# Designing a nanobody against a phasin

The target is a phasin protein from Methylobacteriaceae, possibly a single domain of it.

Target sequence: MSVETLRQQGADACRAYFAELGDDFTELTAAGRGDMVMMALTARAITSASEAVGIHDAANMQTFAEGFVKQANAEIQVLRGKLLITPTLNRCRTL

Starting nanobody, numbered sequentially along the chain: DVQLQASGGGSVQAGGSLRLSCVASQNISLNTVSGWYRQVPGSQRERVALIFFMLTYAAGSVEGRFTISRDNAKNSIYLQMNNLKPEDSAVYYCRASRPPSYWGQGTQVTVSS

Predicted structure:
């Protein structure tokens, strides 16, 4: 499997997660919390990589996770632009 | 497959409190979006509260009254519901999205005047 194919699999896993959760990420990102959501998605990328390729090949895990994280950054940037244009009440809490 | 068991519903007078619990059959890691939703017959299921890593969200209609929390050692998420109103009556569903999303069977909350 090529490095490019594996990186794309990581990006596709991220797209599937955002598609499933939809507006949940919008609500979580409100009030400038995108950096915290991105940190949590970075942790998610490692979990997704281990589930997809196993923990025995660090290079494959890293390649998958890089694809996931790059896509997560793109998705969060879209949400940040949407929130700046459409005012909302901030109902999110930090623990 | 992850199985979610929701519990803690019941009947209570307005102003009362309930605590909902949702126990997962497998570990729900901190990096999984989880939450509570509710549905009144004839309406769409609505988001009540979310938890993702250290972030929480509560819908405006329940903000200040409902608190979501998680206990990773028990594979559980909770919804503490205070100052309940008749408008809070619904079937409450928990969700954990690994992916895919897994849903609990629901627990009925009934708040009488």
């Amino acid at each position: 499997m090529s490095v490019e194919t594996l990186r794309q699999q990581g990006a596709d896993a991220c797209r599937a997660y955002f598609a499933e959760l939809g507006d949940d990420f919008t609500e979580l990102t409100a009030a400038g919390r995108g950096d915290m959501v991105m940190m949590a998605l970075t942790a998610r990328a490692i979990t997704s990589a281990s589930e997809a390729v196993g923990i025995h090949d660090a290079a494959n895990m890293q390649t998958f996770a890089e694809g996931f994280v790059k896509q997560a950054n793109a998705e969060i940037q879209v949400l940040r632009g949407k929130l700046l244009i459409t005012p909302t009440l901030n109902r999110c809490r930090t623990l | 497959d992850v199985q979610l068991q929701a519990s803690g519903g019941g009947s209570v007078q307005a102003g009362g409190s309930l605590r909902l619990s949702c126990v997962a059959s497998q570990n729900i890691s901190l990096n999984t979006v989880s939450g509570w939703y509710r549905q009144v017959p004839g309406s769409q299921r609505e988001r009540v509260a979310l938890i993702f890593f250290m972030l929480t969200y509560a819908a405006g209609s329940v903000e200040g009254r409902f608190t979501i929390s998680r206990d990773n050692a028990k594979n559980s998420i909770y919804l503490q519901m205070n100052n309940l109103k008749p408008e809070d009556s619904a079937v409450y569903y928990c969700r954990a999205s690994r992916p895919p999303s897994y849903w609990g069977q629901g627990t009925q909350v009934t708040v009488s005047s």

All structures and binding outcomes here are computed, and none comes from an experiment.

## 1. Positions 31 and 58

The binder's Asn31, in CDR1, hydrogen-bonds to the target's Thr47 and Ala43 backbone and rests against Arg44, while Ala58 in CDR2 makes no steady contact. What happens with glutamine in place of Asn31 and glutamate in place of Ala58?

Prediction: The mutant ranks far worse than the starting design. No reliable binding pose emerges. Glutamine may be too long for asparagine's hydrogen bonds, though the added charge could also be responsible.

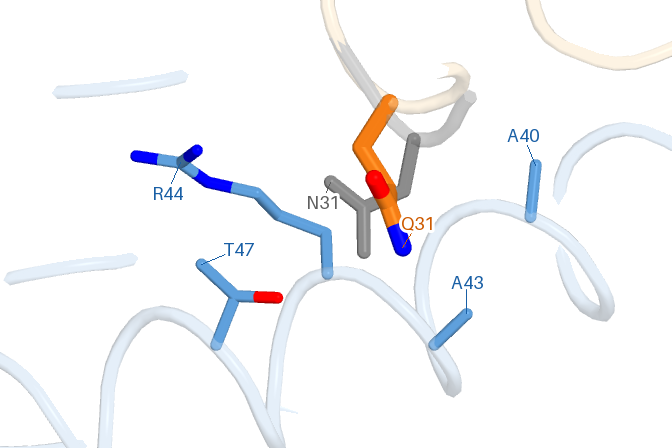
Glutamine in place of Asn31 near Ala43, Arg44 and Thr47, with the old side chain gray, the new one orange and target residues blue. Each close-up shows one of several predicted models, with close polar atoms joined by dashes; some don't hold up in repeat predictions, and the text doesn't count them.

## 2. Positions 98 and 101

In CDR3, Arg98 forms a salt bridge with the target's Glu51 and a backbone hydrogen bond to Arg44, and Ser101 hydrogen-bonds to its Glu20. How does the binder fare with lysine in place of Arg98 and phenylalanine in place of Ser101?

Prediction: It is a poorer predicted binder. Its placement is uncertain. Lysine keeps the charge, but phenylalanine has no hydroxyl to offer glutamate, which may matter.

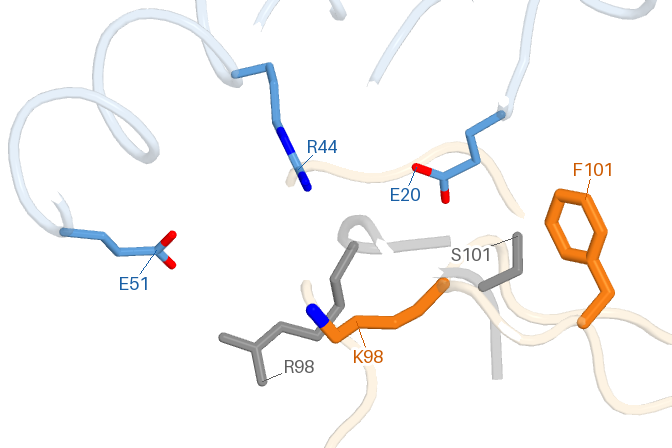
Lysine at 98 and phenylalanine at 101, with the target's Glu20, Arg44 and Glu51.

## 3. Positions 53 and 101

Phe53 in CDR2 lies against the target's Ala40. What about tyrosine in place of Phe53, with glutamine in place of Ser101, the partner of the target's Glu20?

Prediction: This is a large predicted loss. The complex is too uncertain to read contacts from. Glutamine can form hydrogen bonds, so serine's small size may count too, but the tyrosine remains a suspect.

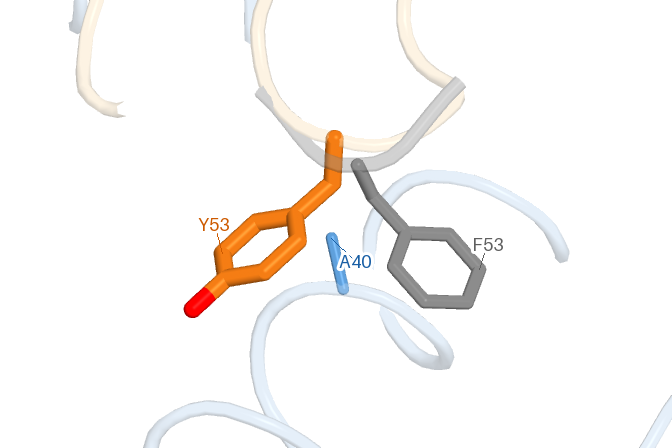
Tyrosine in place of Phe53, beside the target's Ala40.

## 4. Positions 53 and 95

Arg95 in CDR3 forms a salt bridge with the target's Asp24 and hydrogen-bonds to its Glu20 backbone. What follows from aspartate in place of Arg95, plus isoleucine in place of Phe53, which touches the target's Ala40?

Prediction: The predicted effect is strongly negative. No dependable pose is found. Facing an acidic patch with another acid probably turns attraction into repulsion, although the mutation is not tested alone.

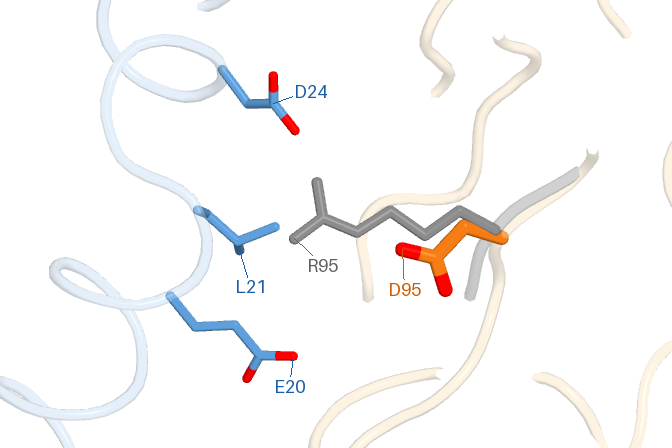
Aspartate in place of Arg95, laid onto the earlier design's pose, with the target's Glu20, Leu21 and Asp24.

## 5. Positions 55 and 100

Leu55 in CDR2 packs against the target's Met36 and Val37, and Pro100 in CDR3 only grazes its Glu20. What do isoleucine in place of Leu55 and serine in place of Pro100 do?

Prediction: They are predicted to impair binding severely. The nanobody has no settled position. Isoleucine's earlier branching may fit badly, or losing proline may loosen the loop.

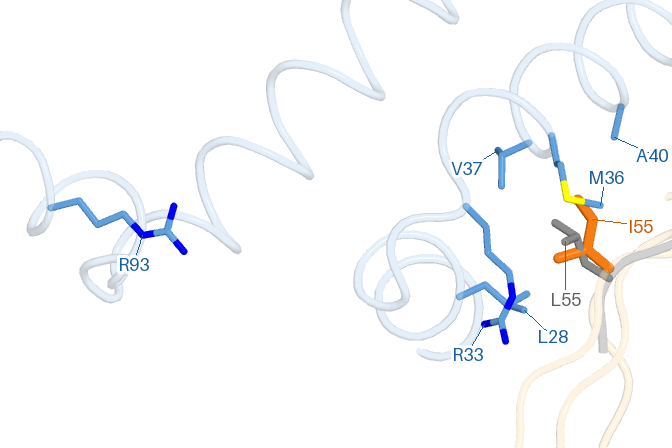
Isoleucine in place of Leu55, with target residues including Leu28, Met36 and Val37.

## 6. Positions 58 and 99

Pro99 in CDR3 sits against the target's Tyr17, whereas Ala58 has no regular partner. Where do tyrosine in place of Ala58 and arginine in place of Pro99 leave the design?

Prediction: It ranks worse, so the starting design is still the current lead. The pose is unreliable. Proline's compact ring may suit the aromatic surface better than a flexible, charged chain.

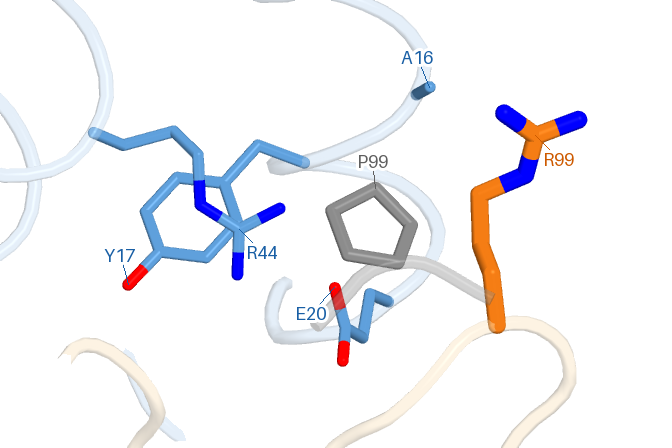
Arginine in place of Pro99, with the target's Ala16, Tyr17, Glu20 and Arg44.

## 7. Positions 53 and 57

In CDR2, Phe53 contacts the target's Ala40 and Tyr57 contacts its Glu27. What is the effect of glycine in place of Phe53 and threonine in place of Tyr57?

Prediction: The predicted effect is positive, and this mutant becomes the current lead. Gly53 and Thr57 merely brush the target's Ala40 and Leu28, respectively. The binder's Leu55 trades the target's Val37 for Leu28. Shedding the rings may let the loop settle, but the contacts do not clearly explain the gain.

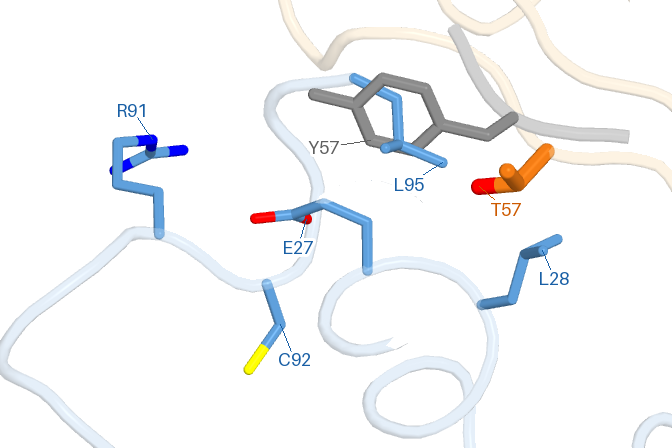
Threonine in place of Tyr57, with target residues including Glu27 and Leu28.

## 8. Positions 29 and 53

Ser29 in CDR1 scarcely reaches the target's Thr47, and Gly53 scarcely reaches its Ala40. What comes of histidine in place of Ser29 and leucine in place of Gly53?

Prediction: The ranking is essentially unchanged, and neither mutation is kept. His29 finds no steady partner, while Leu53 packs against the target's Met39 and Ala40. Position 53 apparently has room for a side chain, but added contact need not bring a predicted gain.

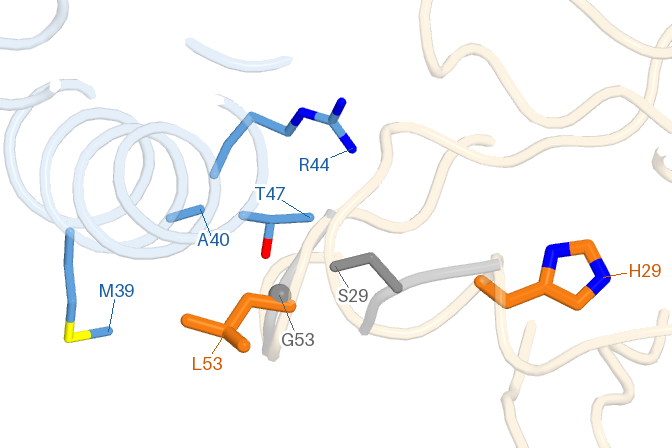
Leucine at 53 and histidine at 29, with the target's Met39, Ala40, Arg44 and Thr47.

## 9. Positions 50 and 101

Leu50 in CDR2 lies on the target's Asp24 and Leu28, and Ser101 hydrogen-bonds to its Glu20. How do methionine in place of Leu50 and arginine in place of Ser101 compare?

Prediction: The result is a predicted loss. Met50 keeps the same neighbors. Arg101 forms a salt bridge with the target's Asp24, but the binder's Tyr37 loses its hydrogen bond to that residue. Arginine may be disturbing an acid that already has partners.

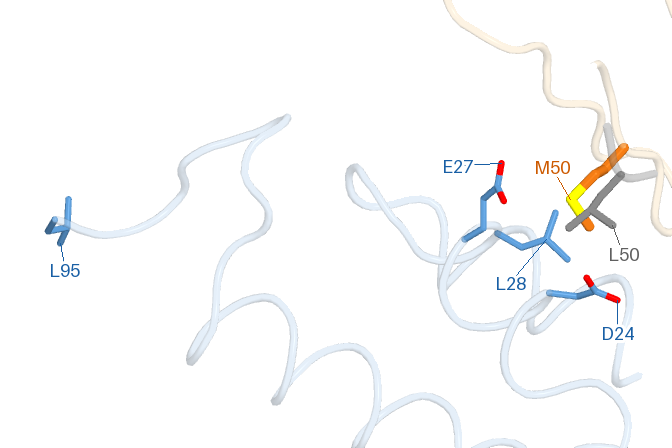
Methionine in place of Leu50, with target residues including Asp24 and Leu28.

## 10. Positions 33 and 52

Val33 in CDR1 touches the target's Tyr17, Leu21 and Phe25, with a backbone hydrogen bond to Tyr17. Phe52 in CDR2 covers its Phe25, Leu28, Val37, Ala40 and Leu41. What happens with tryptophan in place of Val33 and alanine in place of Phe52?

Prediction: The mutant ranks worse. Trp33 spreads onto the target's Leu28 and Ala40, Ala52 retains only Ala40, and the pose shifts. Bulk supplied from another loop seemingly cannot replace the phenylalanine.

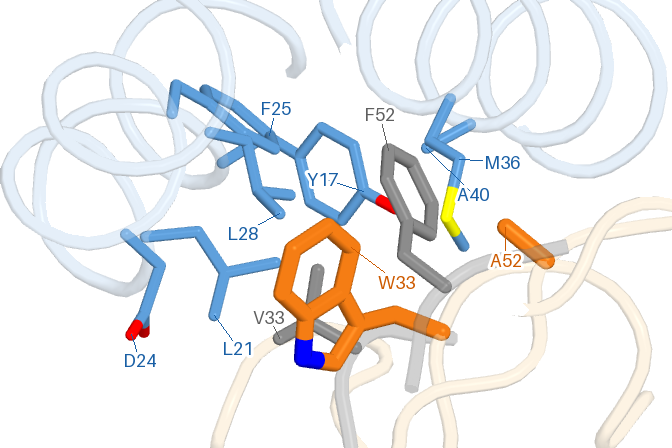
Tryptophan at 33 and alanine at 52, with target residues including Leu21, Phe25, Leu28 and Ala40.

## 11. Positions 52 and 97

Phe52 occupies that hydrophobic patch, while Ser97 in CDR3 touches the target's Leu21 and makes a backbone hydrogen bond to Tyr17. What about tryptophan in place of Phe52 and threonine in place of Ser97?

Prediction: This is a much poorer predicted binder. Trp52 reaches the same residues, but Thr97 and the binder's Val33 both lose their bonds to the target's Tyr17. The larger ring may crowd its neighbors, though threonine could contribute.

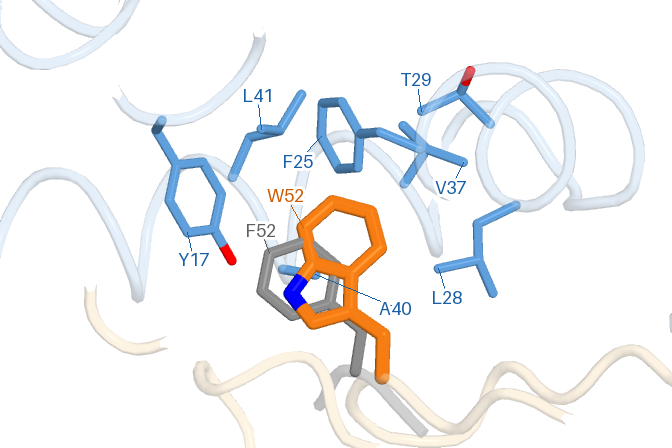
Tryptophan in place of Phe52, with target residues including Phe25, Leu28, Val37 and Leu41.

## 12. Positions 31 and 97

In the current lead, Asn31 rests on the target's Ala43 and Arg44, and Ser97 meets its Tyr17 and Leu21. What do aspartate in place of Asn31 and valine in place of Ser97 do?

Prediction: They are predicted to improve binding, and both pass into the current lead. Asp31 hydrogen-bonds to the target's Thr47, and Val97 packs against its Tyr17, Glu20 and Leu21. The binder's Thr32 gains a hydrogen bond to Tyr17 and contact with Arg44. Valine plausibly suits this largely nonpolar spot, but the credit cannot be divided.

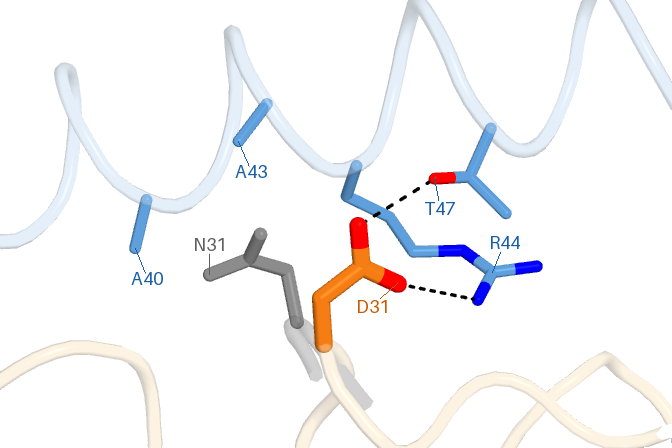
Aspartate in place of Asn31, with the target's Ala40, Ala43, Arg44 and Thr47.

## 13. Positions 52 and 98

Phe52 now contacts the target's Phe25, Leu28, Ala40 and Leu41, and Arg98 pairs with its Glu51. How does the binder respond to leucine in place of each?

Prediction: It ranks far worse. Leu52 no longer reaches the target's Phe25 or Leu41. Leu98 keeps the backbone bond to its Arg44 but cannot form a salt bridge. Either loss could explain the fall.

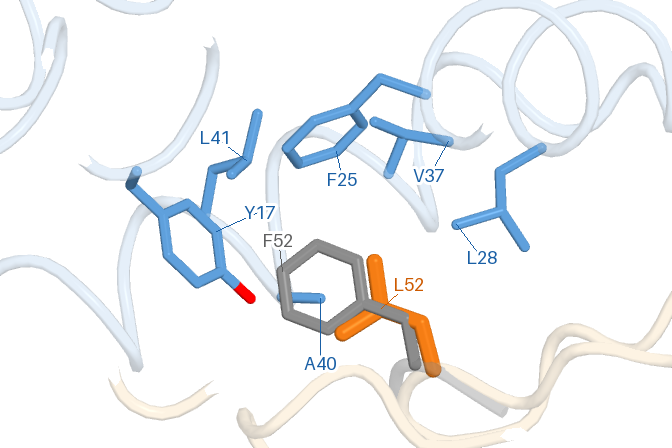
Leucine in place of Phe52, with target residues including Phe25, Leu28, Ala40 and Leu41.

## 14. Positions 50 and 55

Leu50 touches the target's Asp24 and Leu28, and Leu55 its Arg33, Met36 and Val37. What follows from isoleucine in place of Leu50 and glutamate in place of Leu55?

Prediction: A large predicted loss follows. Ile50 keeps its partners, while Glu55 gains a salt bridge with the target's Arg33 and loses Val37. The ion pair may not repay the cost of putting a charge beside a hydrophobic surface.

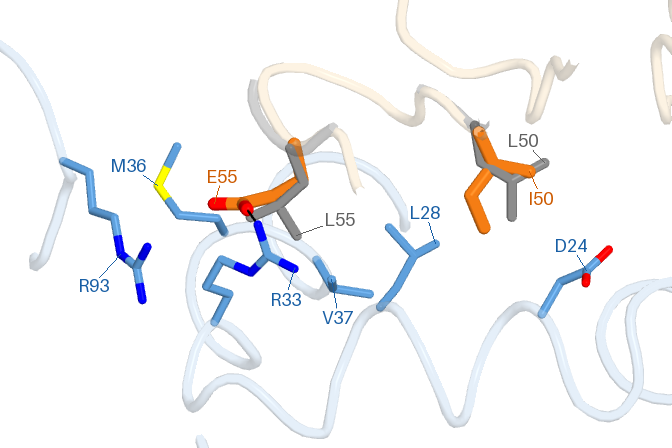
Glutamate at 55 and isoleucine at 50, with target residues including Leu28, Arg33, Met36 and Val37.

## 15. Positions 52 and 55

Phe52 and Leu55 together cover the target's nonpolar side chains, including Phe25, Met36 and Leu41. What is the effect of leucine in place of Phe52 and asparagine in place of Leu55?

Prediction: The predicted effect is sharply negative. Leu52 falls short of the target's Leu41, and Asn55 only skims its Met36, Val37 and their surroundings. Thinner hydrophobic packing is the likely cause.

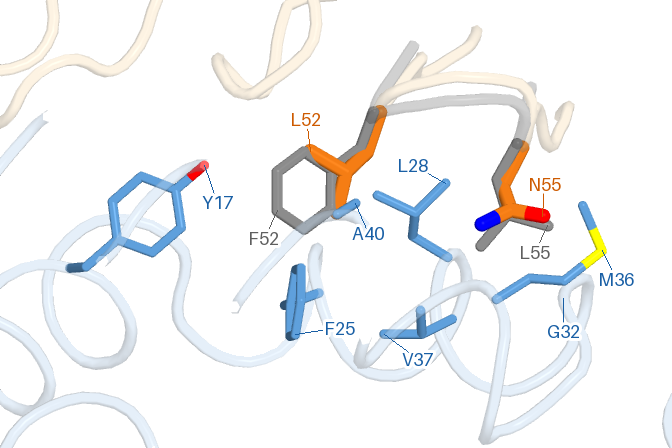
Leucine at 52 and asparagine at 55, with target residues including Phe25, Met36 and Val37.

## 16. Positions 98 and 99

Arg98 pairs with the target's Glu51, and Pro99 lies against its Ala16 and Tyr17. What happens when the charge moves one place along, with leucine in place of Arg98 and arginine in place of Pro99?

Prediction: The mutant is a far poorer predicted binder. No trustworthy pose appears. Net charge is preserved, which suggests that its location, or the proline's shape, matters.

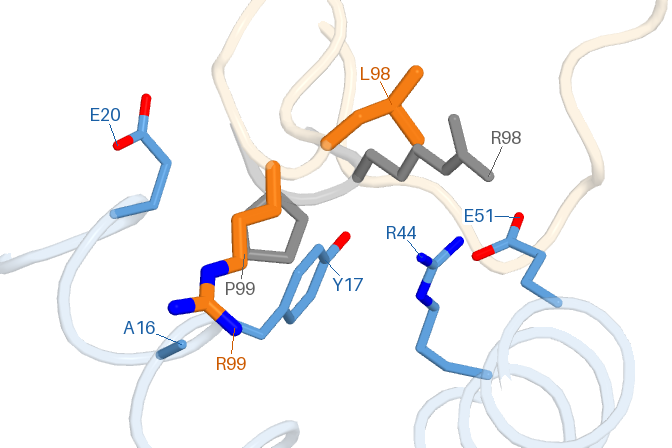
Leucine at 98 and arginine at 99, with target residues including Tyr17, Arg44 and Glu51.

## 17. Positions 28 and 99

The binder's Ile28 in CDR1 has no steady contact, while Pro99 touches the target's Ala16 and Tyr17. What about leucine in place of Ile28 and arginine in place of Pro99?

Prediction: The pair is predicted to impair binding greatly. Position 28 still has no partner. Arg99 leaves the target's Tyr17 for Ala13, keeping Ala16, and the binder's Arg98 loses its backbone bond to Arg44. Proline probably helps hold this loop in shape.

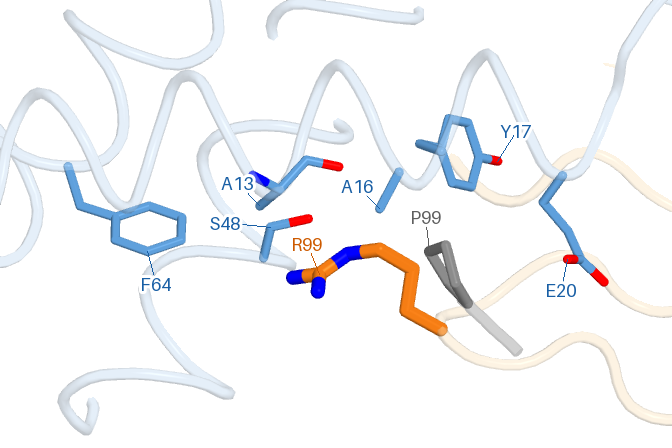
Arginine in place of Pro99, with target residues including Ala13, Ala16 and Tyr17.

## 18. Positions 33 and 52

Val33 packs against the target's Leu21, Phe25 and Leu28, next to Phe52, which extends to its Leu41. How does the design fare with leucine in place of both?

Prediction: It ranks much worse. Leu33 keeps the backbone bond to the target's Tyr17 but loses Phe25, and Leu52 loses Leu41. This patch seems to reward shape as well as hydrophobicity.

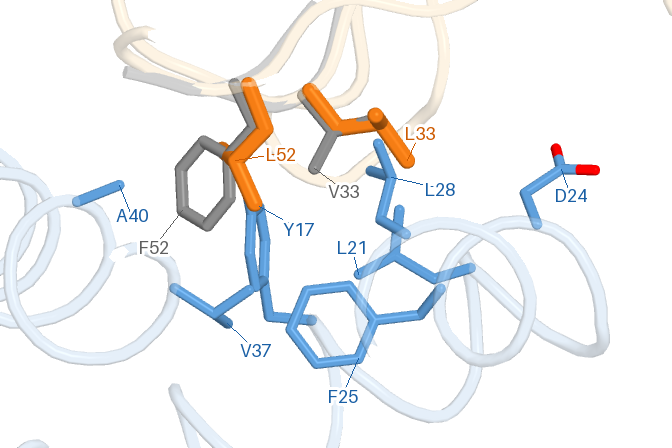
Leucine at 33 and 52, with target residues including Leu21, Phe25, Leu28 and Ala40.

## What this target wants

The best design is mutant 12, carrying Asp31, Gly53, Thr57 and Val97. It is a far better predicted binder than the start, with a moderately confident interface.

Final sequence: DVQLQASGGGSVQAGGSLRLSCVASQNISLDTVSGWYRQVPGSQRERVALIFGMLTTAAGSVEGRFTISRDNAKNSIYLQMNNLKPEDSAVYYCRAVRPPSYWGQGTQVTVSS

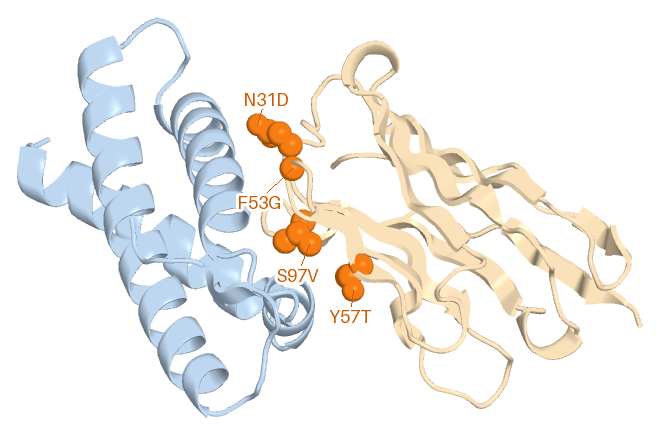
The final complex, with the target pale blue, the binder pale orange and side chains that differ from the start as orange spheres.

Because mutations came in pairs, preferences at single positions are inferences. The predictions favor a closely fitted hydrophobic center: the binder's Val33, Leu50, Phe52 and Leu55 over the target's Leu21, Phe25, Leu28, Met36, Val37 and Leu41, with compact Val97 and Pro99 against its Tyr17.

Around that center they favor matched polar groups. The binder's Arg47, Arg95, Tyr37 and Ser101 serve the target's acidic Glu20, Asp24 and Glu27. The binder's Arg98 pairs with the target's Glu51, and its short Asp31 and Thr32 hydrogen-bond to Thr47 and Tyr17. Positions 53 and 57 do not appear to need aromatic rings.

The predictions argue against resizing Phe52, a polar residue at 55, an acid at 95, leucine at 98, arginine at 99 and bulk at 101. They also disfavor new salt bridges that come at the expense of existing packing or hydrogen bonds.